Student: The target is a globin domain-containing protein from Bacteroidota: MTQKQITLVKSSWRLLRDLDQTQVGDLFYSKLFLDHPELRRMFPKEMSGQNQKLIATLHAMVTRLDDINHLQQELTDLAQRHVEYGVRPKHYQYVGAALLWTLESGLGDDWTPATAEAWTTCYQLISGTMIAAAEHTTND

The starting design is a 66-residue minibinder: DDSEEKEEAFEELKRLQTEKLNKAMEEFRKKNRSSRGGFKELYNEFKRRAEEAEEKIEEFKEELKK

Backbone model:
Amino acid sequence: MTQKQITLVKSSWRLLRDLDQTQVGDLFYSKLFLDHPELRRMFPKEMSGQNQKLIATLHAMVTRLDDINHLQQELTDLAQRHVEYGVRPKHYQYVGAALLWTLESGLGDDWTPATAEAWTTCYQLISGTMIAAAEHTTND
Amino acid sequence: DDSEEKEEAFEELKRLQTEKLNKAMEEFRKKNRSSRGGFKELYNEFKRRAEEAEEKIEEFKEELKK
């Protein structure tokens, strides 16, 4: 990621945080489960805790984009926990699509082509790191 | 015996409802491209349409029990 892309992700994230975060999280999971209903059984019926974890995880990652070394360690730990939940590489693609769709919906006209490219690059970097970490855990 | 044809029918119905919802929401977003001020309206419209899709799936499930 370039420094300009990091700045775009951080600034657009700040704008998104002005929205009702419960609705943002609910929109994301509702879109994810609409497009991929088979994933619903991997999550609890009561989703308020999951919505809060999503928002907190995204916030932690966005605020640390400048510090890749710490981001690497956090991503490895997160990926290992997701292996325990049965998360597979294709699921990261599904999550990415739902996330970008949700960001576009929340940002509206602030979802510029440059912002979309920055978030796409950001998510590809994060998900690629997590997939690699998960493969190390299950390489046996 | 009992479930494989029903599951295939449910999967096809779900796919059709998903396609309809995604098309409707894309049109809604294009017509209502406001900045963050329009998010609550978009969220409510999505949830309303998703509930309608779930109702159609449940109606189909009940028809199969006949």
């Amino acid at each position: 990621m370039t420094q300009k892309q990091i700045t775009l992700v951080k600034s657009s994230w700040r704008l998104l945080r002005d929205l009702d975060q419960t609705q943002v999280g609910d929109l994301f999971y509702s879109k994810l489960f609409l497009d991929h209903p088979e994933l619903r059984r991997m999550f609890p019926k009561e989703m308020s805790g999951q919505n809060q974890k999503l928002i907190a995880t995204l916030h932690a990652m966005v605020t640390r984009l400048d510090d890749i070394n710490h981001l690497q360690q956090e991503l490895t730990d997160l990926a290992q926990r997701h292996v325990e939940y049965g998360v597979r590489p294709k699921h990261y693609q599904y999550v990415g699509a739902a996330l970008l769709w949700t960001l576009e919906s929340g940002l509206g006209d602030d979802w510029t082509p440059a912002t979309a490219e920055a978030w796409t690059t950001c998510y590809q970097l994060i998900s690629g790191t997590m997939i690699a970490a998960a493969e190390h855990t299950t390489n046996d | 015996d009992d479930s494989e044809e029903k599951e295939e029918a449910f999967e096809e119905l779900k796919r059709l409802q998903t396609e309809k919802l995604n098309k409707a929401m894309e049109e809604f977003r294009k017509k209502n491209r406001s900045s963050r001020g329009g998010f609550k309206e978009l969220y409510n419209e999505f949830k309303r349409r998703a509930e309608e899709a779930e109702e159609k799936i449940e109606e189909f499930k009940e028809e199969l029990k006949k």

Where does it sit?

Tutor: Its two helices and connecting loop cover a hydrophobic patch including target L19, V24, L27, L34 and W101, bordered by acidic D26, D35, E104 and D109. All structures and outcomes here are predictions, with no measurements behind them. Each variant changes the parent, the best binder so far.

Student: Binder F39, in helix 2, nestles against target L19, Q23, V24, L27 and G106. Is F39L better, worse or a tie?

Tutor: Far worse, by prediction, and the binder cannot be placed reliably. Leucine probably fills too little of the space the ring occupies.

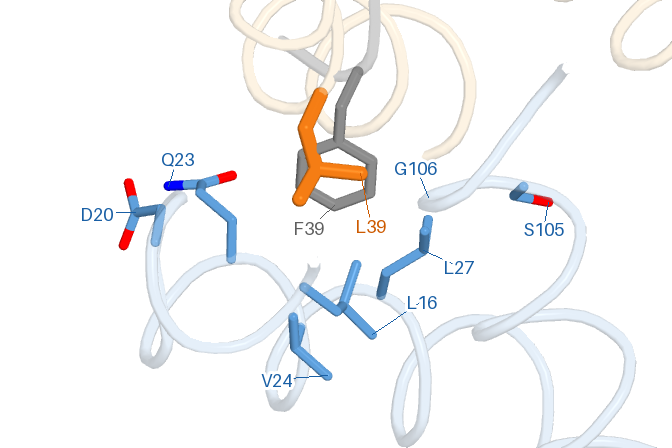
F39L near target Q23, V24, L27 and G106, with the old side chain gray, the new one orange and target residues blue. Dashes in these pictures mark polar contacts in a single prediction; the discussion ignores those that don't recur across predictions.

Student: L42, in helix 2, rests on target S105. True or false: L42F would outperform the parent.

Tutor: True, as modelled, and it becomes the parent. The ring keeps S105 and reaches target L27 and W101, plausibly burying more hydrophobic surface, although binder R29 loses target W101 and binder F46 loses target K31.

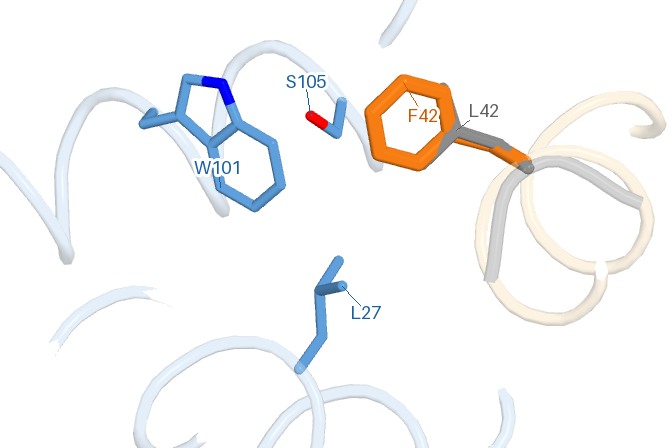
L42F with target L27, W101 and S105.

Student: K14, in helix 1, has no lasting target contact. Is K14Q bad news?

Tutor: No, the predicted news is neutral, and the parent stays. Glutamine finds no steady partner either.

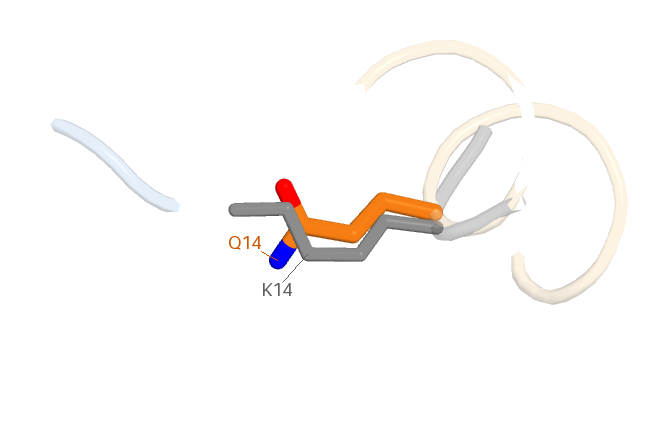
K14Q, with no target residue close enough to draw.

Student: Loop residue R33 forms a salt bridge with target D109, while F42 meets target L27, W101 and S105. Is R33K/F42Y a gain or a loss?

Tutor: A predicted loss. Lysine touches D109 without the bridge, and tyrosine hydrogen-bonds to S105 but loses L27. Either weaker charge pairing or a hydroxyl disturbing the packing could be responsible.

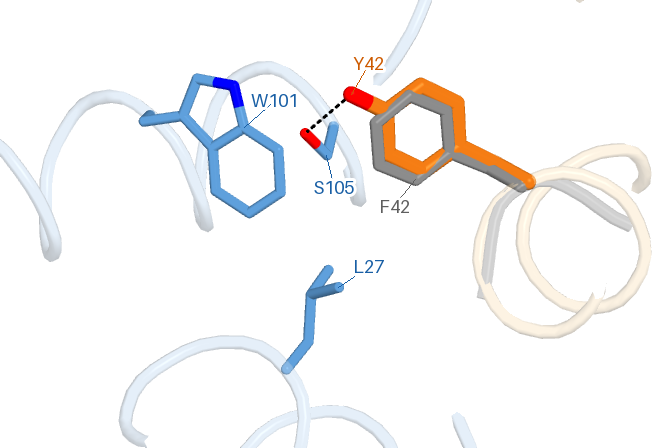
F42Y with target L27, W101 and S105.

Student: F46, in helix 2, lies against target L27, S30, L34 and W101. Would F46N bind less well?

Tutor: Yes, far less well, in the prediction. Asparagine keeps only L27, and binder K47 loses its links to target D26 and S30. A small polar amide seems unable to cover this hydrophobic patch.

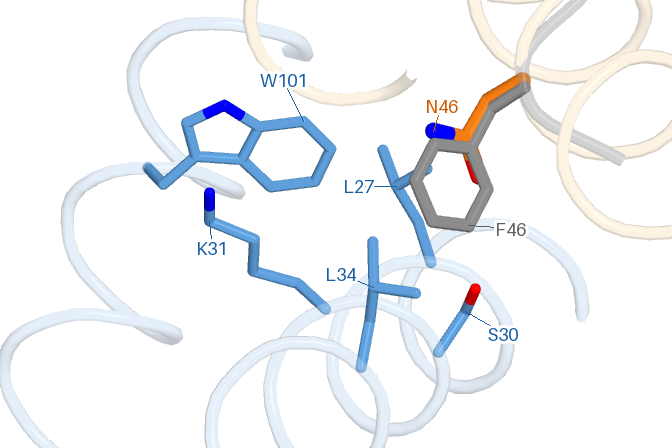
F46N with target L27, S30, K31, L34 and W101.

Student: L21, in helix 1, touches target L34. How would you tag L21V: better, worse or tie?

Tutor: Better, as computed, so it is carried forward. Valine still touches L34, and binder F46 regains target K31. The shorter side chain may let the helices settle more snugly.

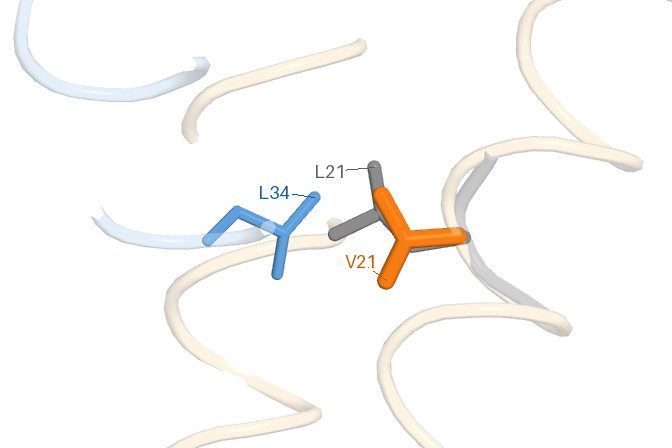
L21V beside target L34.

Student: R29, in helix 1, salt-bridges target E104 and hydrogen-bonds to S105. True or false: R29Y would beat the parent.

Tutor: False, a tie is predicted, so arginine stays. Tyrosine lies against target E104 and G108 and hydrogen-bonds to their backbones, perhaps offsetting the lost bridge.

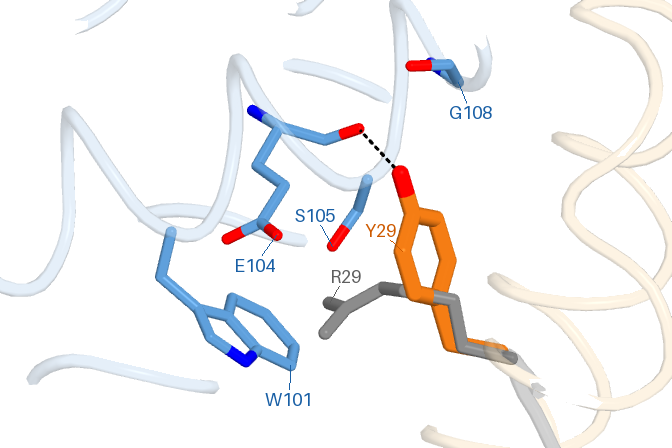
R29Y with target W101, E104, S105 and G108.

Student: N22, in helix 1, hydrogen-bonds to target K31 and D35, and F39 sits among target L19, V24, L27 and their neighbors. Does N22H/F39N spell trouble?

Tutor: Yes, predicted binding suffers greatly, and no trustworthy arrangement emerges. Given F39L, losing the ring is the likely culprit, though histidine's share cannot be separated.

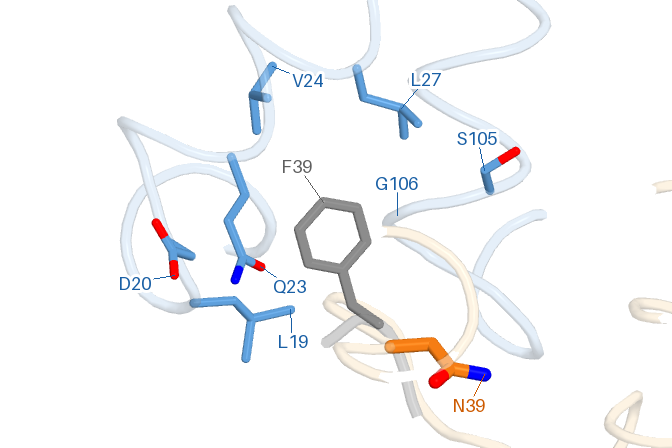
F39N with target L19, Q23, V24, L27 and G106.

Student: Loop residue R36 touches target L15 and L107 and salt-bridges D110. Y43, in helix 2, contacts target Q23, D26 and L27, hydrogen-bonding to D26. Do you see R36A/Y43L as a gain or a loss?

Tutor: A large computed loss. Alanine only grazes target L19, leucine keeps tyrosine's neighbors without the hydrogen bond, and binder K47 loses target S30. Contacts gained elsewhere apparently cannot compensate, but neither change can be blamed alone.

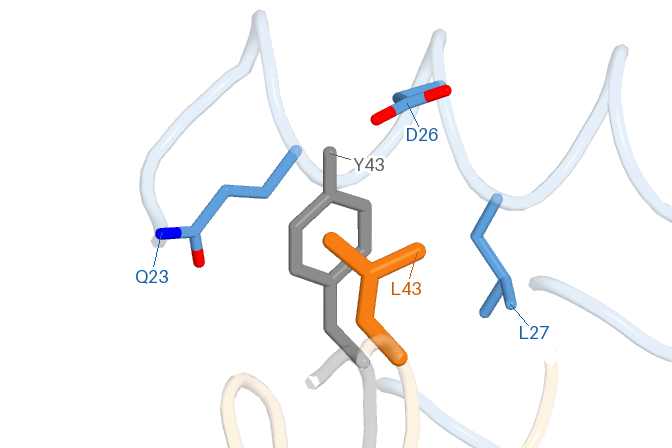
Y43L with target Q23, D26 and L27.

Student: The parent still has R36 on target L15, L107 and D110, and F39 in its hydrophobic site. Would R36W/F39L bind less well?

Tutor: Yes, modelled binding is far weaker. Tryptophan finds no stable contact, leucine keeps only target L19, and binder E26 comes near the like-charged target E104. F39L, damaging by itself, may be explanation enough.

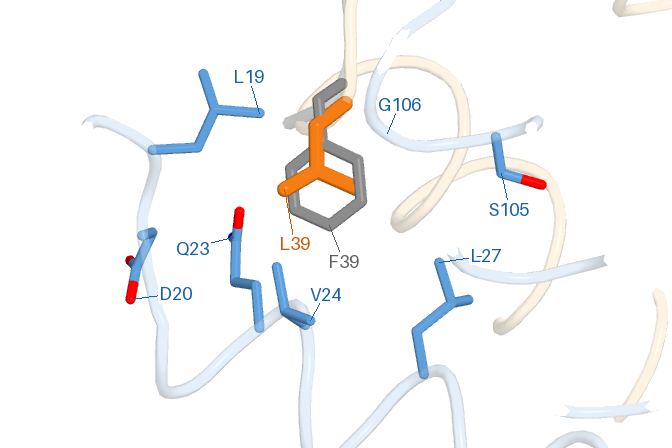
F39L with target L19, Q23, V24, L27 and G106.

Student: F42 contacts target L27, W101 and S105. Better, worse or tie for F42W?

Tutor: Far worse, by prediction. Tryptophan touches the same residues, but binder N22 loses its hydrogen bond to target D35, while binder E54 pairs with target R40. The bulkier ring may shift the whole binder.

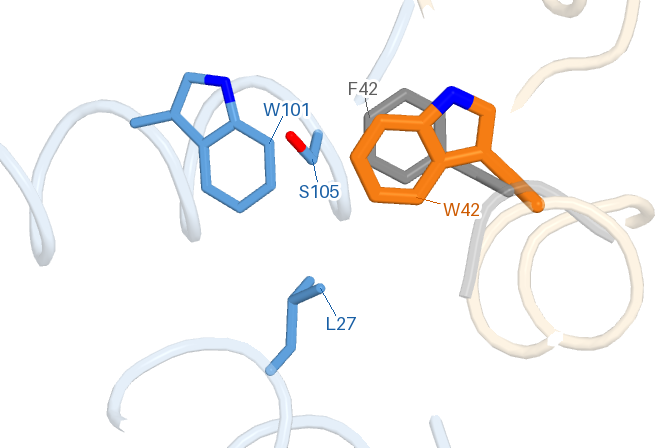
F42W with target L27, W101 and S105.

Student: R29 holds target E104 and S105, while K47, in helix 2, salt-bridges target D26 and hydrogen-bonds to S30. True or false: R29P/K47R would outperform the parent.

Tutor: False, it is expected to underperform. Proline makes no lasting contact, the new arginine keeps D26 but loses S30, and binder R36 loses target D110. Proline may also distort helix 1, though its effect is not isolated.

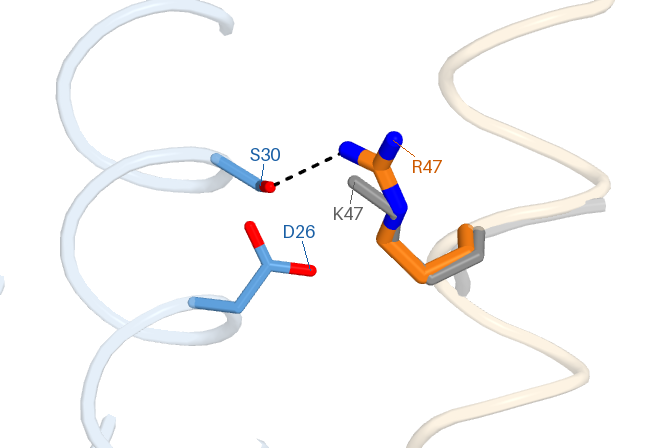
K47R with target D26 and S30.

Student: Neither K14 nor helix 2's I57 steadily touches the target. Is K14Q/I57L bad news?

Tutor: No, good news: predicted binding rises, and both changes are kept. Q14 now meets target P37, while L57 makes no steady target contact. Since K14Q alone ties in an earlier parent, leucine may help by adjusting the binder's own packing.

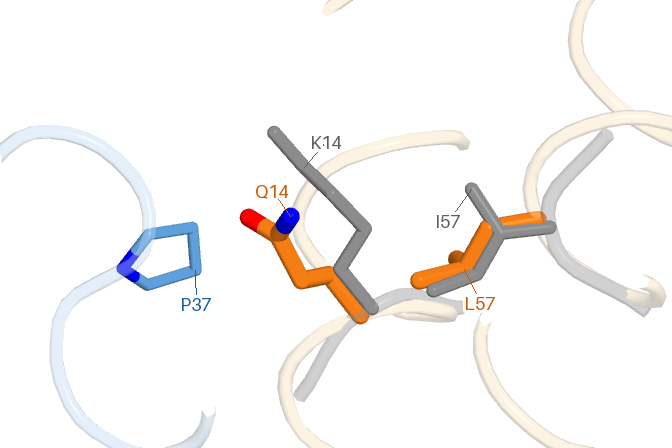
K14Q/I57L with target P37.

Student: N22 hydrogen-bonds to target K31 and D35. Is N22L a gain or a loss, in your view?

Tutor: Seemingly a loss, as modelled. Leucine leans on target K31, L34 and W101 but cannot make those hydrogen bonds, which appear to be worth more here than added packing.

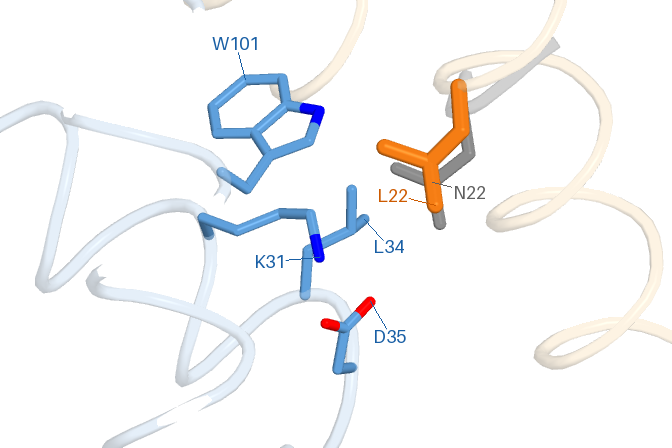
N22L with target K31, L34, D35 and W101.

Student: In this parent, R33 only brushes target D109, and R36 skims target D18 and L19. Would R33H/R36Y bind less well?

Tutor: No, about as well by prediction, so the parent stands. Histidine hydrogen-bonds to D109 and tyrosine rests on L19, suggesting that the loop tolerates alternatives.

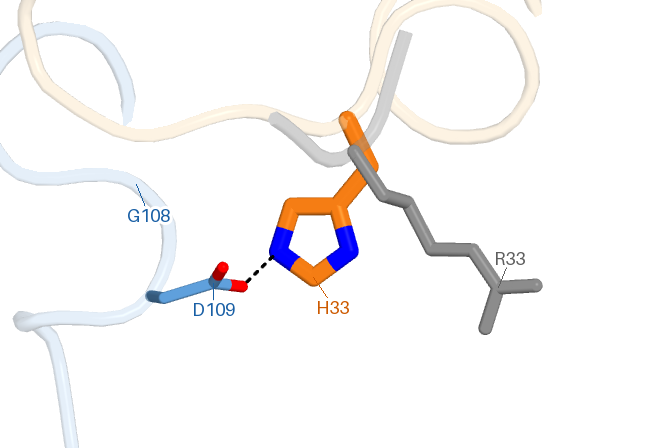
R33H with target G108 and D109.

Student: D2, in helix 1, has no steady target partner, and F42 touches target L27, W101 and S105. Which tag fits D2L/F42I: better, worse or tie?

Tutor: Better, as computed, and both are kept. L2 finds no partner either, and isoleucine keeps only S105, but binder R29 now lies against target W101 and hydrogen-bonds to its backbone. The smaller residue may make room for R29, although D2L could also contribute.

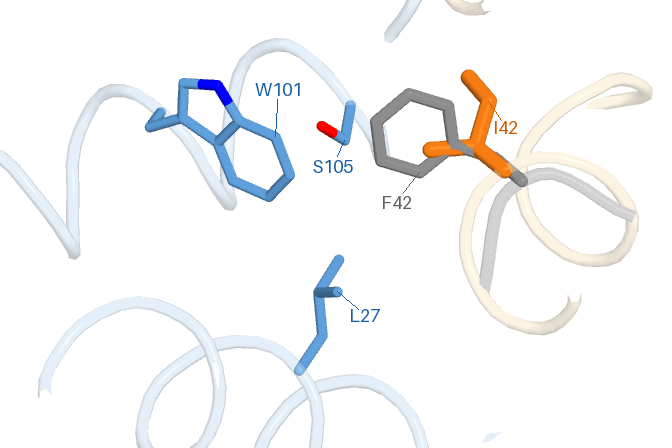
F42I with target L27, W101 and S105.

Student: Which design is best overall?

Tutor: That last variant, predicted to be far better than the start, with a confidently modelled interface. It carries D2L/K14Q/L21V/L42I/I57L: DLSEEKEEAFEELQRLQTEKVNKAMEEFRKKNRSSRGGFKEIYNEFKRRAEEAEEKLEEFKEELKK

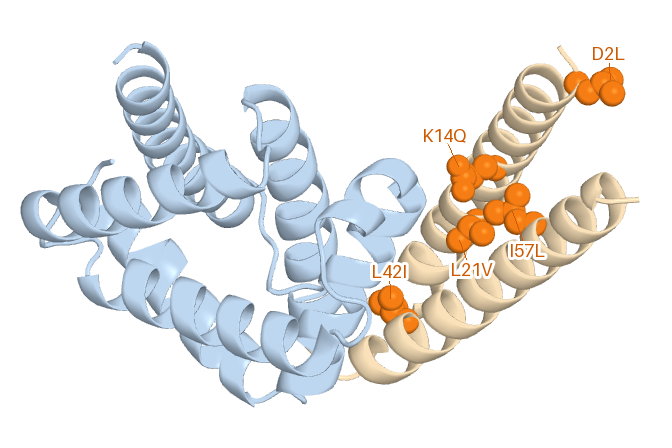
The final complex, with the target pale blue, the binder pale orange and side chains that differ from the start as orange spheres.

Student: What does this target want from a binder?

Tutor: The predictions favor aromatic rings at binder 39 and 46, covering the hydrophobic patch around target L27. Around them they favor polar partners: binder N22 for target K31 and D35 and, less certainly, binder Y43 and K47 for target D26. Binder 29 accepts arginine or tyrosine, and loop positions 33 and 36 accept two arginines or histidine with tyrosine.

They prefer compact valine at binder 21, and phenylalanine or isoleucine at 42, the latter seen only alongside D2L. They disfavor shrinking the aromatic anchors, putting tryptophan at 42, trading the hydrogen bonds at 22 for hydrophobic packing and, probably, placing proline at 29.